# Mutating an antibody Fv against a Breoghania DUF6455 protein

Target, a DUF6455 domain-containing protein from Breoghania (possibly one domain of it): MGILKHAGDHMQMMGEMMRQTDIDVSKAGGPSGDAFLRGSIVRCLFCKHGDECRSWLAEGHEHSEPPAFCRNAGRFESFREAL

Starting Fv: VH: QVQLPESGPRLVKPSETLSLTCSVSGESINSDLNLWTWIRQHPGKGLEWIGNISGGEDTFYSPSLKTRLTISIDTSKNQFYLRLNSATAADTAVYYCARKKAFYDESIGFVLMMDVWGQGTTVTVSS VL: DIVMTQSPLSLPVTPGEPASISCRSSQSLLDSDGSTEVDWYLQKPGQSPQLLIYLASKRASGVPDRFSGSGSGTYFTLKISRVEAEDVGVYYCMQNSVESSTFGQGTKVEIK

This is the structural model for those sequences.
Amino acid sequence: MGILKHAGDHMQMMGEMMRQTDIDVSKAGGPSGDAFLRGSIVRCLFCKHGDECRSWLAEGHEHSEPPAFCRNAGRFESFREAL
Amino acid sequence: QVQLPESGPRLVKPSETLSLTCSVSGESINSDLNLWTWIRQHPGKGLEWIGNISGGEDTFYSPSLKTRLTISIDTSKNQFYLRLNSATAADTAVYYCARKKAFYDESIGFVLMMDVWGQGTTVTVSS
Amino acid sequence: DIVMTQSPLSLPVTPGEPASISCRSSQSLLDSDGSTEVDWYLQKPGQSPQLLIYLASKRASGVPDRFSGSGSGTYFTLKISRVEAEDVGVYYCMQNSVESSTFGQGTKVEIK
């Protein structure tokens, strides 16, 4: 699988992960939210848990904490607490 | 500037574990833009990819070696490691570490390239 | 599994002459934008491999413009417009992905 298709698939899953776990980057202000989003995408780029992530998201975990397998879990928790 | 010297025992006995270290200098191993890579080259043969590890500890292994293979990382020592259990003569090779670097190109997005290689270390598996 | 097949496996050359090496993948390597993650490496005698070409056609930093790459999908070519004595060694194509890398068998380029 090429890097562009891989990155696109992982961006989609990361967006859905943020939505289900209530991470709203718009609350950080424009430039800070953009930087947080870019840093989160880079960590998702090499994540080997794509299938597990897809399955977890399909189960519907609205308003939950990010799962432990997620490379962004700590970052998402810190982002939420800093608001 | 970035250098990736390999080290470890040059002679391994059959059934023992082949263990190698790659010491990364000139860059933090904890970069999220890099996959730290092991490759080998059997005597008189071509290159064979073994596996990758990211700074976040995500691993990708060659299917043919997966059951015997562990790649790990120690960010405090700026090193990553290869362990290949149950060594046989077929594991005799020159072992390289390499950096598979991602970068962003505005027109095509993320690109991968294996741009830095170690100098290689020969491991012989023999009685 | 993706298999990369190079041709020829041995390529004797005369300095100053052009050289061409092909590489074929067992399945299409096209990305979503039509690009292809195929790289070319040169391993000079006694040295580690060095990157020449990435994304099938882009030269790595410091690589002379006599090297060029082309192709997409399943068929790729590395060309040397004028072979120099320092170009001897084994050339490898490689499919490159986040999840794996697969090398061709290598093409040994040597002076006649």
């Amino acid at each position: 699988m090429g890097i562009l298709k891989h990155a696109g698939d992982h961006m989609q899953m990361m967006g859905e992960m943020m939505r289900q776990t209530d991470i709203d980057v718009s609350k950080a202000g424009g430039p800070s939210g953009d930087a947080f989003l870019r840093g989160s995408i880079v960590r998702c780029l090499f994540c080997k848990h794509g299938d597990e992530c897809r399955s977890w998201l399909a189960e519907g975990h609205e308003h939950s904490e990010p799962p432990a397998f997620c490379r962004n879990a700590g970052r998402f928790e810190s982002f939420r607490e800093a608001l | 500037q970035v250098q990736l010297p390999e080290s470890g025992p040059r002679l391994v006995k059959p059934s023992e574990t082949l263990s190698l270290t790659c010491s990364v200098s000139g860059e933090s191993i904890n970069s999220d833009l890099n996959l730290w890579t092991w490759i080998r080259q059997h005597p008189g043969k071509g290159l064979e990819w073994i596996g990758n590890i990211s700074g976040g500890e995500d691993t990708f292994y060659s299917p043919s070696l997966k059951t015997r293979l562990t790649i790990s990382i120690d960010t405090s020592k700026n090193q990553f490691y290869l362990r290949l259990n149950s060594a046989t003569a077929a594991d005799t090779a020159v072992y390289y570490c390499a950096r598979k670097k991602a970068f962003y190109d505005e027109s095509i997005g993320f690109v991968l390239m294996m741009d830095v290689w170690g100098q290689g270390t020969t491991v012989t598996v023999s009685s | 599994d993706i298999v990369m097949t190079q041709s020829p496996l041995s390529l004797p050359v005369t300095p100053g002459e052009p050289a061409s090496i092909s590489c074929r993948s067992s399945q299409s390597l096209l990305d979503s934008d039509g690009s292809t993650e195929v790289d070319w490496y040169l391993q000079k005698p006694g040295q580690s491999p060095q990157l020449l070409i990435y994304l099938a056609s882009k030269r790595a930093s410091g690589v002379p413009d006599r090297f060029s790459g082309s192709g997409s999908g399943t068929y790729f070519t590395l060309k040397i417009s004028r072979v120099e004595a320092e170009d001897v060694g084994v050339y490898y194509c490689m499919q490159n992905s986040v999840e794996s890398s697969t090398f061709g068998q290598g093409t040994k380029v040597e002076i006649k």

The site on the target comprised M1 and G2, the helical residues I3 to A7, a second helical patch of I41, V42, R43 and L45, and the loop residues F46 to H49 and R71. Antibody residues are labelled heavy-chain or light-chain, with numbering sequential along each chain. However plausible, all structures and binding effects here were predicted rather than measured.

## Candidate 1: heavy-chain T59D/F110Y

Heavy-chain T59 hydrogen-bonded to target K48, and heavy-chain F110 rested against target A7. T59D/F110Y was predicted to be favorable for binding and became the working design. D59 formed a salt bridge with K48, while Y110 reached target I3 and L45 as well as A7. Charge pairing and broader packing could both have helped, but this candidate did not separate them.

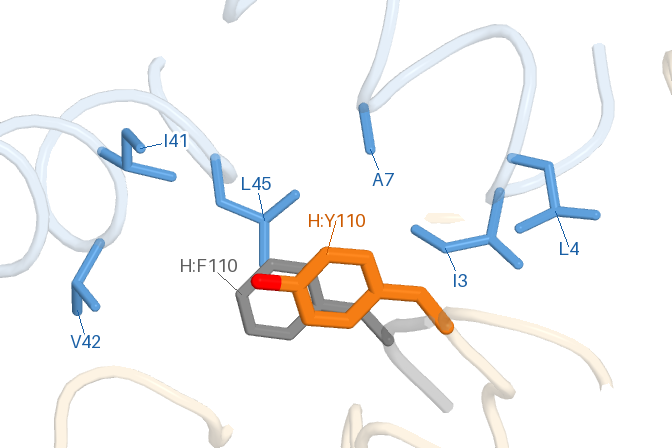
Heavy-chain F110Y, with the old side chain gray, the new one orange, and target residues including I3, A7 and L45 blue. Only one of the repeated predictions is pictured each time, with dashes for its possible hydrogen bonds; the description keeps to bonds found in a majority of the models.

## Candidate 2: heavy-chain Y110R

Heavy-chain Y110 lay against target I3, A7 and L45. With Y110R in the binder, affinity was expected to fall sharply, and tyrosine stayed. No reliable pose emerged. A flexible, charged arginine was probably a poor substitute for an aromatic ring on this nonpolar patch.

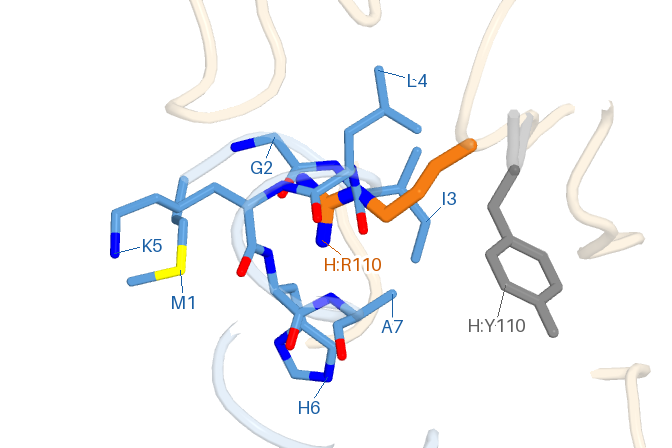
Heavy-chain Y110R laid onto the earlier pose, beside target M1 to A7.

## Candidate 3: light-chain D31F

Light-chain D31 touched target G2 and L4 and hydrogen-bonded to the backbone of I3, L4 and K5. Judged against the working design, D31F conferred greatly diminished predicted binding and was dropped. F31 touched only L4, and heavy-chain Y110 lost target I3 and A7. The aspartate probably capped the start of the target helix, where exposed backbone NH groups need an acceptor that phenylalanine cannot supply.

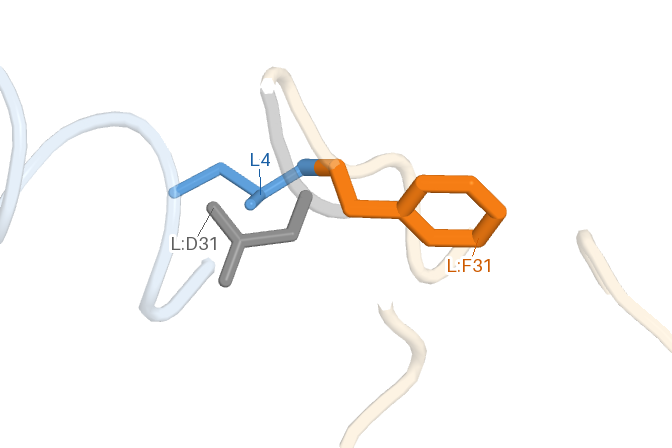
Light-chain D31F beside target L4, with the old binder laid onto the new pose.

## Candidate 4: heavy-chain N34Y/light-chain D31F

Heavy-chain N34 only grazed target F46, while light-chain D31 held the target backbone from I3 to K5. N34Y/D31F was computed to be strongly unfavorable for binding and was set aside. The complex could not be modelled with confidence. Losing the aspartate may have been enough to cause this, so the effect of N34Y remained unknown.

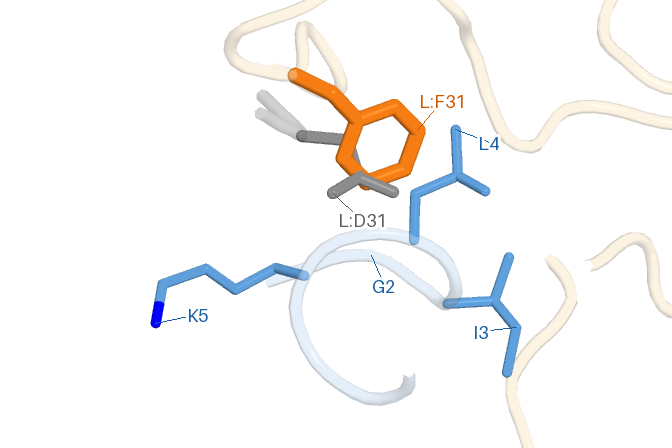
Light-chain D31F with target G2, I3, L4 and K5.

## Candidate 5: heavy-chain D32A/A102V

Heavy-chain D32 contacted target V42, and heavy-chain A102 contacted target F46. When the binder carried D32A/A102V, its predicted affinity fell, and neither mutation was kept. A32 still met V42, V102 added target I3, and heavy-chain Y110 gained target L4. However, light-chain D31 lost its packing against L4 and its hydrogen bonds to the I3 and L4 backbone. Extra bulk near the helix may have disturbed the cap.

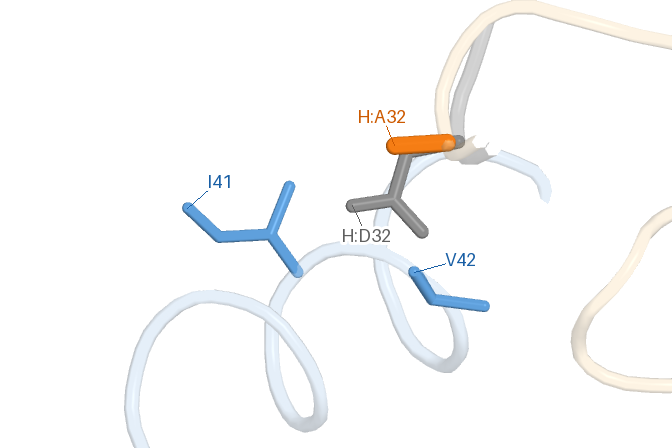
Heavy-chain D32A near target I41 and V42, with the old binder laid onto the new pose.

## Candidate 6: heavy-chain L112V

Heavy-chain L112 sat against target I3. Relative to the working design, L112V diminished modelled binding, so leucine was retained. V112 touched target I3 and F46, and contacts with target G2, K5 and R43 appeared elsewhere. Yet heavy-chain Y110 lost I3 and A7, and heavy-chain S54 lost F46. The shorter, beta-branched residue seemed to rearrange the surrounding packing at a net cost.

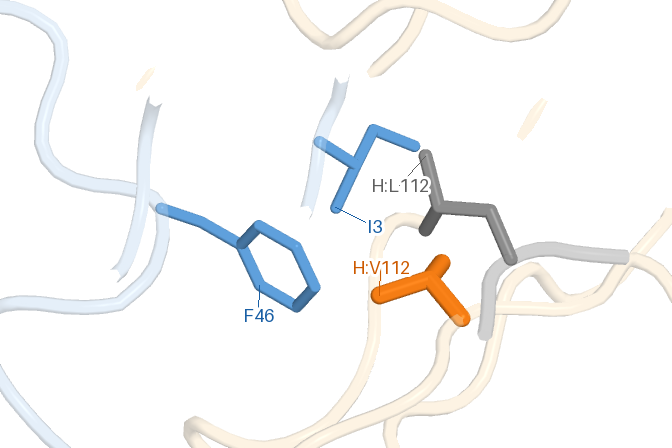
Heavy-chain L112V with target I3 and F46.

## Candidate 7: heavy-chain D32V/E57R

Heavy-chain D32 met target V42, while heavy-chain E57 lay at the fringe of target K48 and R71. D32V/E57R was predicted to be highly unfavorable and was discarded. V32 kept V42, and R57 merely brushed R71. Heavy-chain L112 gained target F46, but heavy-chain Y110 lost A7, and light-chain D31 lost G2 and its hydrogen bond to I3. Placing a positive charge beside basic target residues was a plausible cause, though it was not isolated.

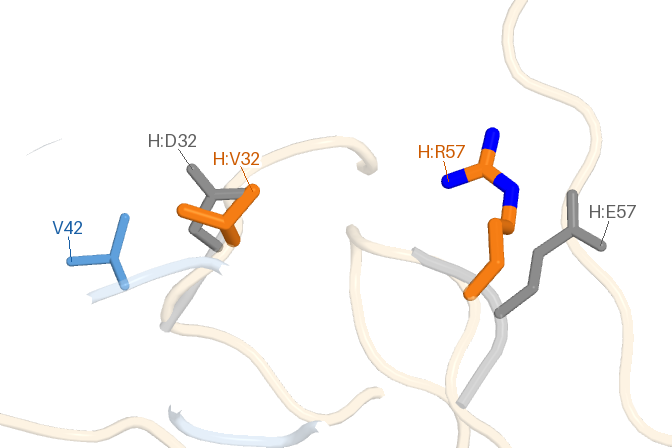
Heavy-chain D32V/E57R with target V42.

## Candidate 8: heavy-chain G56M

Heavy-chain G56 scarcely reached target R71. With G56M, the binder's affinity was expected to rise, and the mutation joined the working design. M56 lay against target R43 and R71. Arginine has a hydrocarbon stem as well as a charged tip, so methionine probably found useful packing where glycine had offered no side chain.

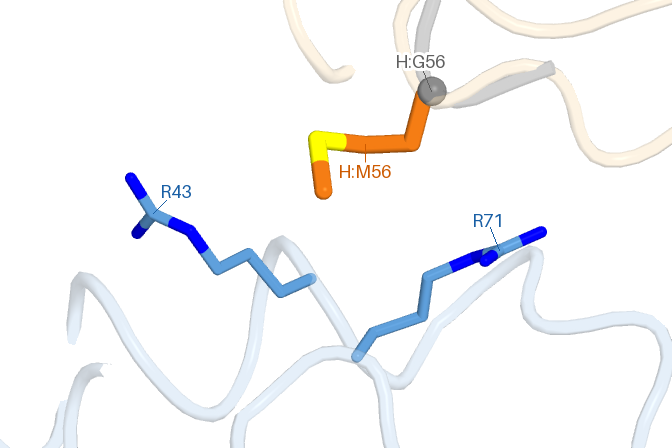
Heavy-chain G56M with target R43 and R71.

## Candidate 9: heavy-chain D32G

Heavy-chain D32 still leaned on target V42. Compared with the working design, D32G conferred improved predicted binding and was carried forward. G32 made only faint contact with V42, and heavy-chain M56 lost target R71, so the contacts did not explain the gain. Glycine may have relaxed the loop or spared it a charge beside a nonpolar residue. The earlier alanine and valine could not settle this, since each came with another mutation.

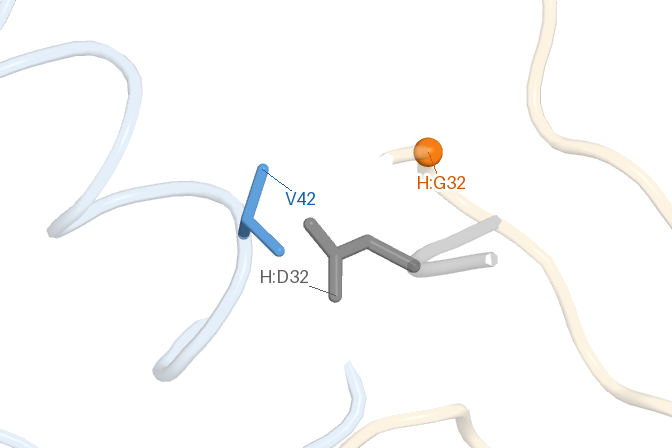
Heavy-chain D32G beside target V42.

## Candidate 10: heavy-chain L33Y/light-chain D31E

Heavy-chain L33 covered target V42, L45 and F46, and light-chain D31 bonded to the backbone of target I3, L4 and K5. L33Y/D31E was modelled as unfavorable for binding and was not adopted. Y33 kept V42 and L45 but lost F46. E31 bonded to the backbone of G2 and K5, giving up the bonds to I3 and L4. Either larger side chain may have fitted less well, even though glutamate preserved the charge.

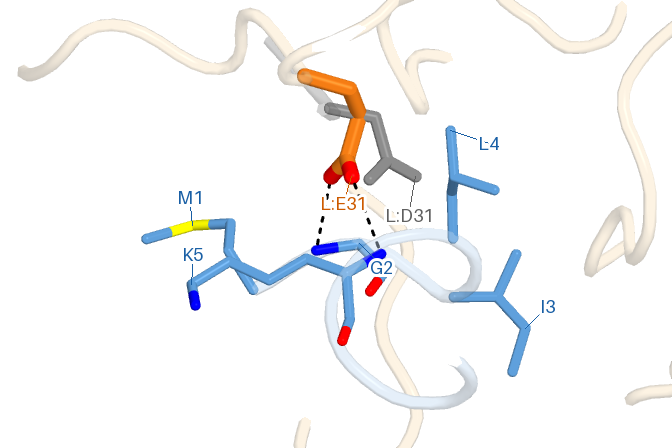
Light-chain D31E with target M1 to K5.

## Candidate 11: heavy-chain Y110F

Heavy-chain Y110 spanned target I3, A7 and L45. Once the binder carried the reversion Y110F, its computed affinity fell, and tyrosine remained. F110 touched target I3, L4 and A7 but not L45. This isolated the hydroxyl group, which probably helped the residue bridge both helical patches.

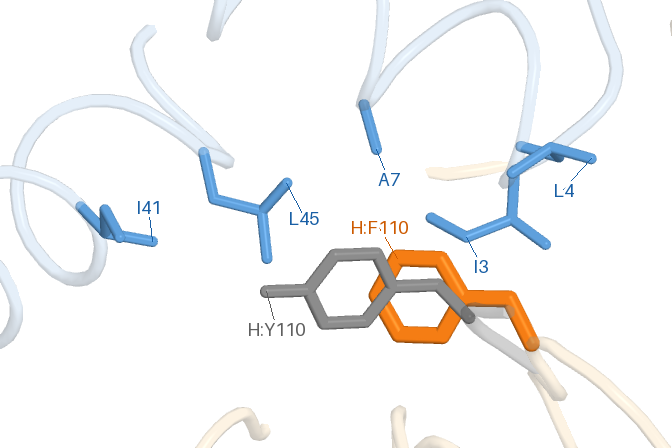
Heavy-chain Y110F with target I3, L4, A7, I41 and L45.

## Candidate 12: heavy-chain N30D/F60P

Heavy-chain N30 skimmed target V42, and heavy-chain F60 lay along target K48. Against the working design, N30D/F60P gave much weaker predicted binding and was rejected. Neither new residue kept a steady target contact, and the pose changed. Proline may have both removed the aromatic support for K48 and distorted the antibody backbone, although a cost from N30D could not be excluded.

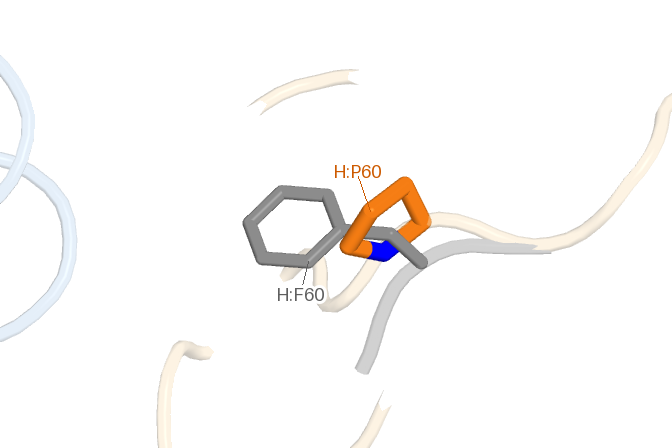
Heavy-chain F60P, with the old binder laid onto the new pose and no target residue close enough to draw.

## Candidate 13: heavy-chain L33I/N34T

Heavy-chain L33 contacted target V42, L45 and F46, while heavy-chain N34 hardly met F46. L33I/N34T was predicted to be very unfavorable for binding, leaving the working design unchanged. I33 lost V42 and only brushed L45 and F46, and T34 remained marginal. Because isoleucine is as nonpolar as leucine, the lost packing suggested a problem of shape, arising from either or both of the beta-branched replacements.

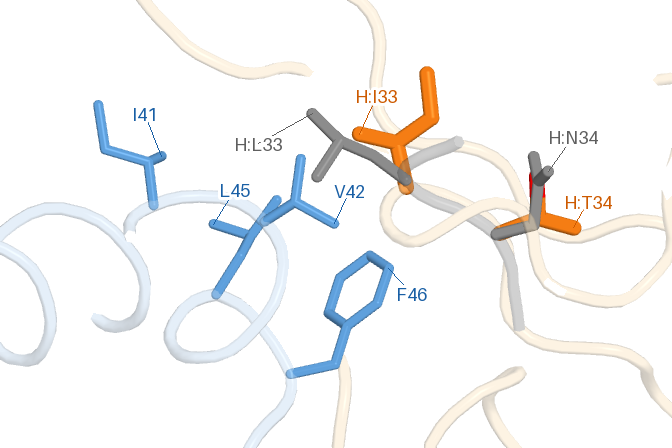
Heavy-chain L33I/N34T with target I41, V42, L45 and F46.

## Candidate 14: heavy-chain S54G/D58M

Heavy-chain S54 touched target F46. Heavy-chain D58 fitted against target F46, C47 and K48, hydrogen-bonded to the K48 backbone and formed a salt bridge with R71. With S54G/D58M, affinity was expected to fall steeply, and the pair was dropped. No dependable pose was obtained. Methionine could not reproduce the aspartate's polar bonds, a likely cost to which removing the serine may have added.

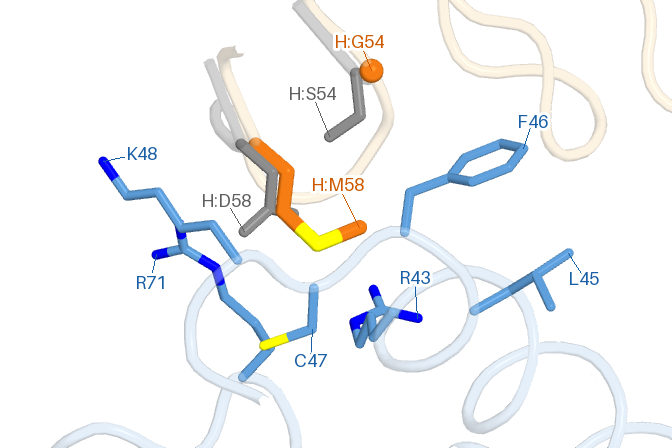
Heavy-chain S54G/D58M laid onto the earlier pose, near target F46, C47, K48 and R71.

## Candidate 15: heavy-chain M56F/V111I

Heavy-chain M56 rested on target R43, and heavy-chain V111 lightly touched target I3. Judged against the working design, M56F/V111I improved computed binding, and both mutations were kept. F56 contacted target V42 and R43 and made a backbone hydrogen bond to R71, while I111 remained peripheral to I3. The contacts suggested a benefit from the broad aromatic ring, but neither mutation was tested alone.

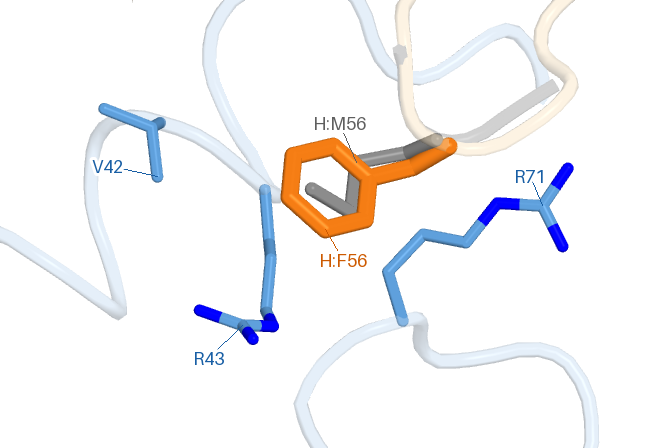
Heavy-chain M56F with target V42, R43 and R71.

## Candidate 16: light-chain D31V/S32F

Light-chain D31 hydrogen-bonded to the start of the target's first helix, and light-chain S32 grazed target L4 and K5. D31V/S32F was modelled as strongly unfavorable for binding and was not retained. Its pose was too uncertain to assign contacts. Valine's side chain cannot accept hydrogen bonds, so loss of the cap was again a likely reason, with the bulk of F32 a possible further burden.

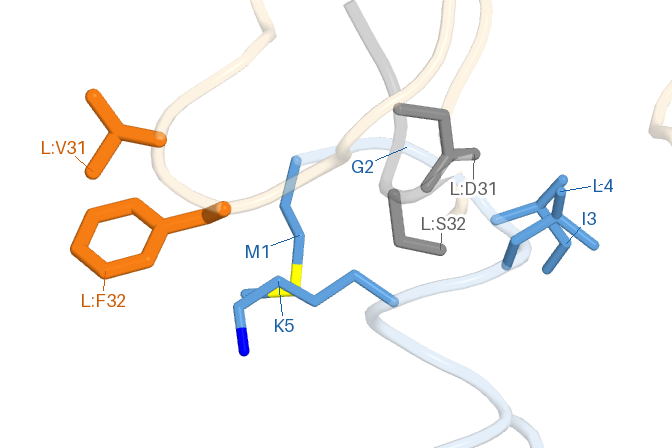
Light-chain D31V/S32F laid onto the earlier pose, beside target M1 to K5.

## Candidate 17: heavy-chain A102V

Heavy-chain A102 abutted target F46. When the binder carried A102V as its only new mutation, predicted affinity fell, so alanine stayed. V102 again added target I3, and heavy-chain Y110 gained target L4. Meanwhile, heavy-chain L33, Y110 and L112 lost target I41, L45 and F46, respectively. As may have happened in candidate 5, valine appeared to gain contact at its neighbors' expense.

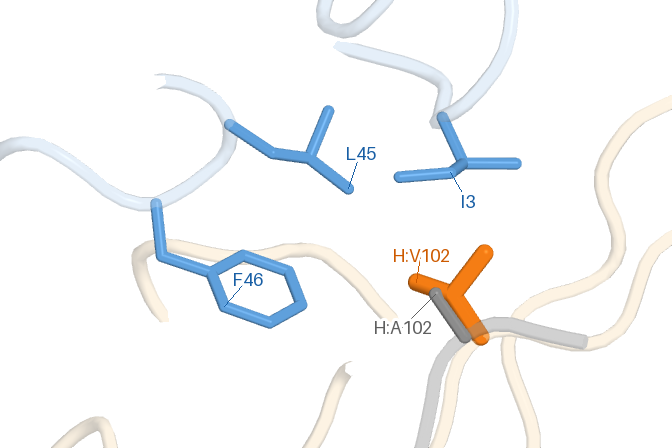
Heavy-chain A102V with target I3, L45 and F46.

## The resulting design

Candidate 15 was the best overall, differing from the start by heavy-chain D32G/G56F/T59D/F110Y/V111I. Its predicted binding was far better than that of the starting Fv, and its interface was modelled with confidence.

Final Fv: VH: QVQLPESGPRLVKPSETLSLTCSVSGESINSGLNLWTWIRQHPGKGLEWIGNISGFEDDFYSPSLKTRLTISIDTSKNQFYLRLNSATAADTAVYYCARKKAFYDESIGYILMMDVWGQGTTVTVSS VL: DIVMTQSPLSLPVTPGEPASISCRSSQSLLDSDGSTEVDWYLQKPGQSPQLLIYLASKRASGVPDRFSGSGSGTYFTLKISRVEAEDVGVYYCMQNSVESSTFGQGTKVEIK

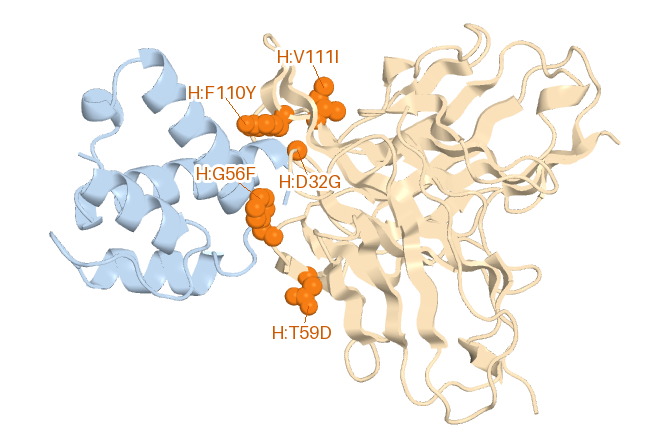
The final complex, with the target pale blue, the binder pale orange and the side chains that differ from the start as orange spheres.

## What this target wanted

The predictions favored acidic anchors on either side of a nonpolar center. Light-chain D31 held the backbone of target I3 to K5, and every candidate that replaced it fared worse. Heavy-chain D58 and D59 paired with target R71 and K48, with heavy-chain F60 alongside K48, although these positions were only ever mutated together with others.

In the center, the predictions favored a close fit of shape: heavy-chain L33 across target I41, V42, L45 and F46, heavy-chain L112 against I3 and F46, a small alanine at heavy-chain 102, and tyrosine at heavy-chain 110 reaching from A7 to L45. At the edge, they favored glycine at heavy-chain 32 and a large nonpolar residue at heavy-chain 56, against target R43.

They argued against removing the acidic anchors, putting arginine on the nonpolar patch, or using valine at heavy-chain 102 or 112. Paired mutations also cast doubt on arginine at heavy-chain 57 and proline at heavy-chain 60. Added contacts did not ensure better predicted binding, especially when established packing or the helix cap was disturbed.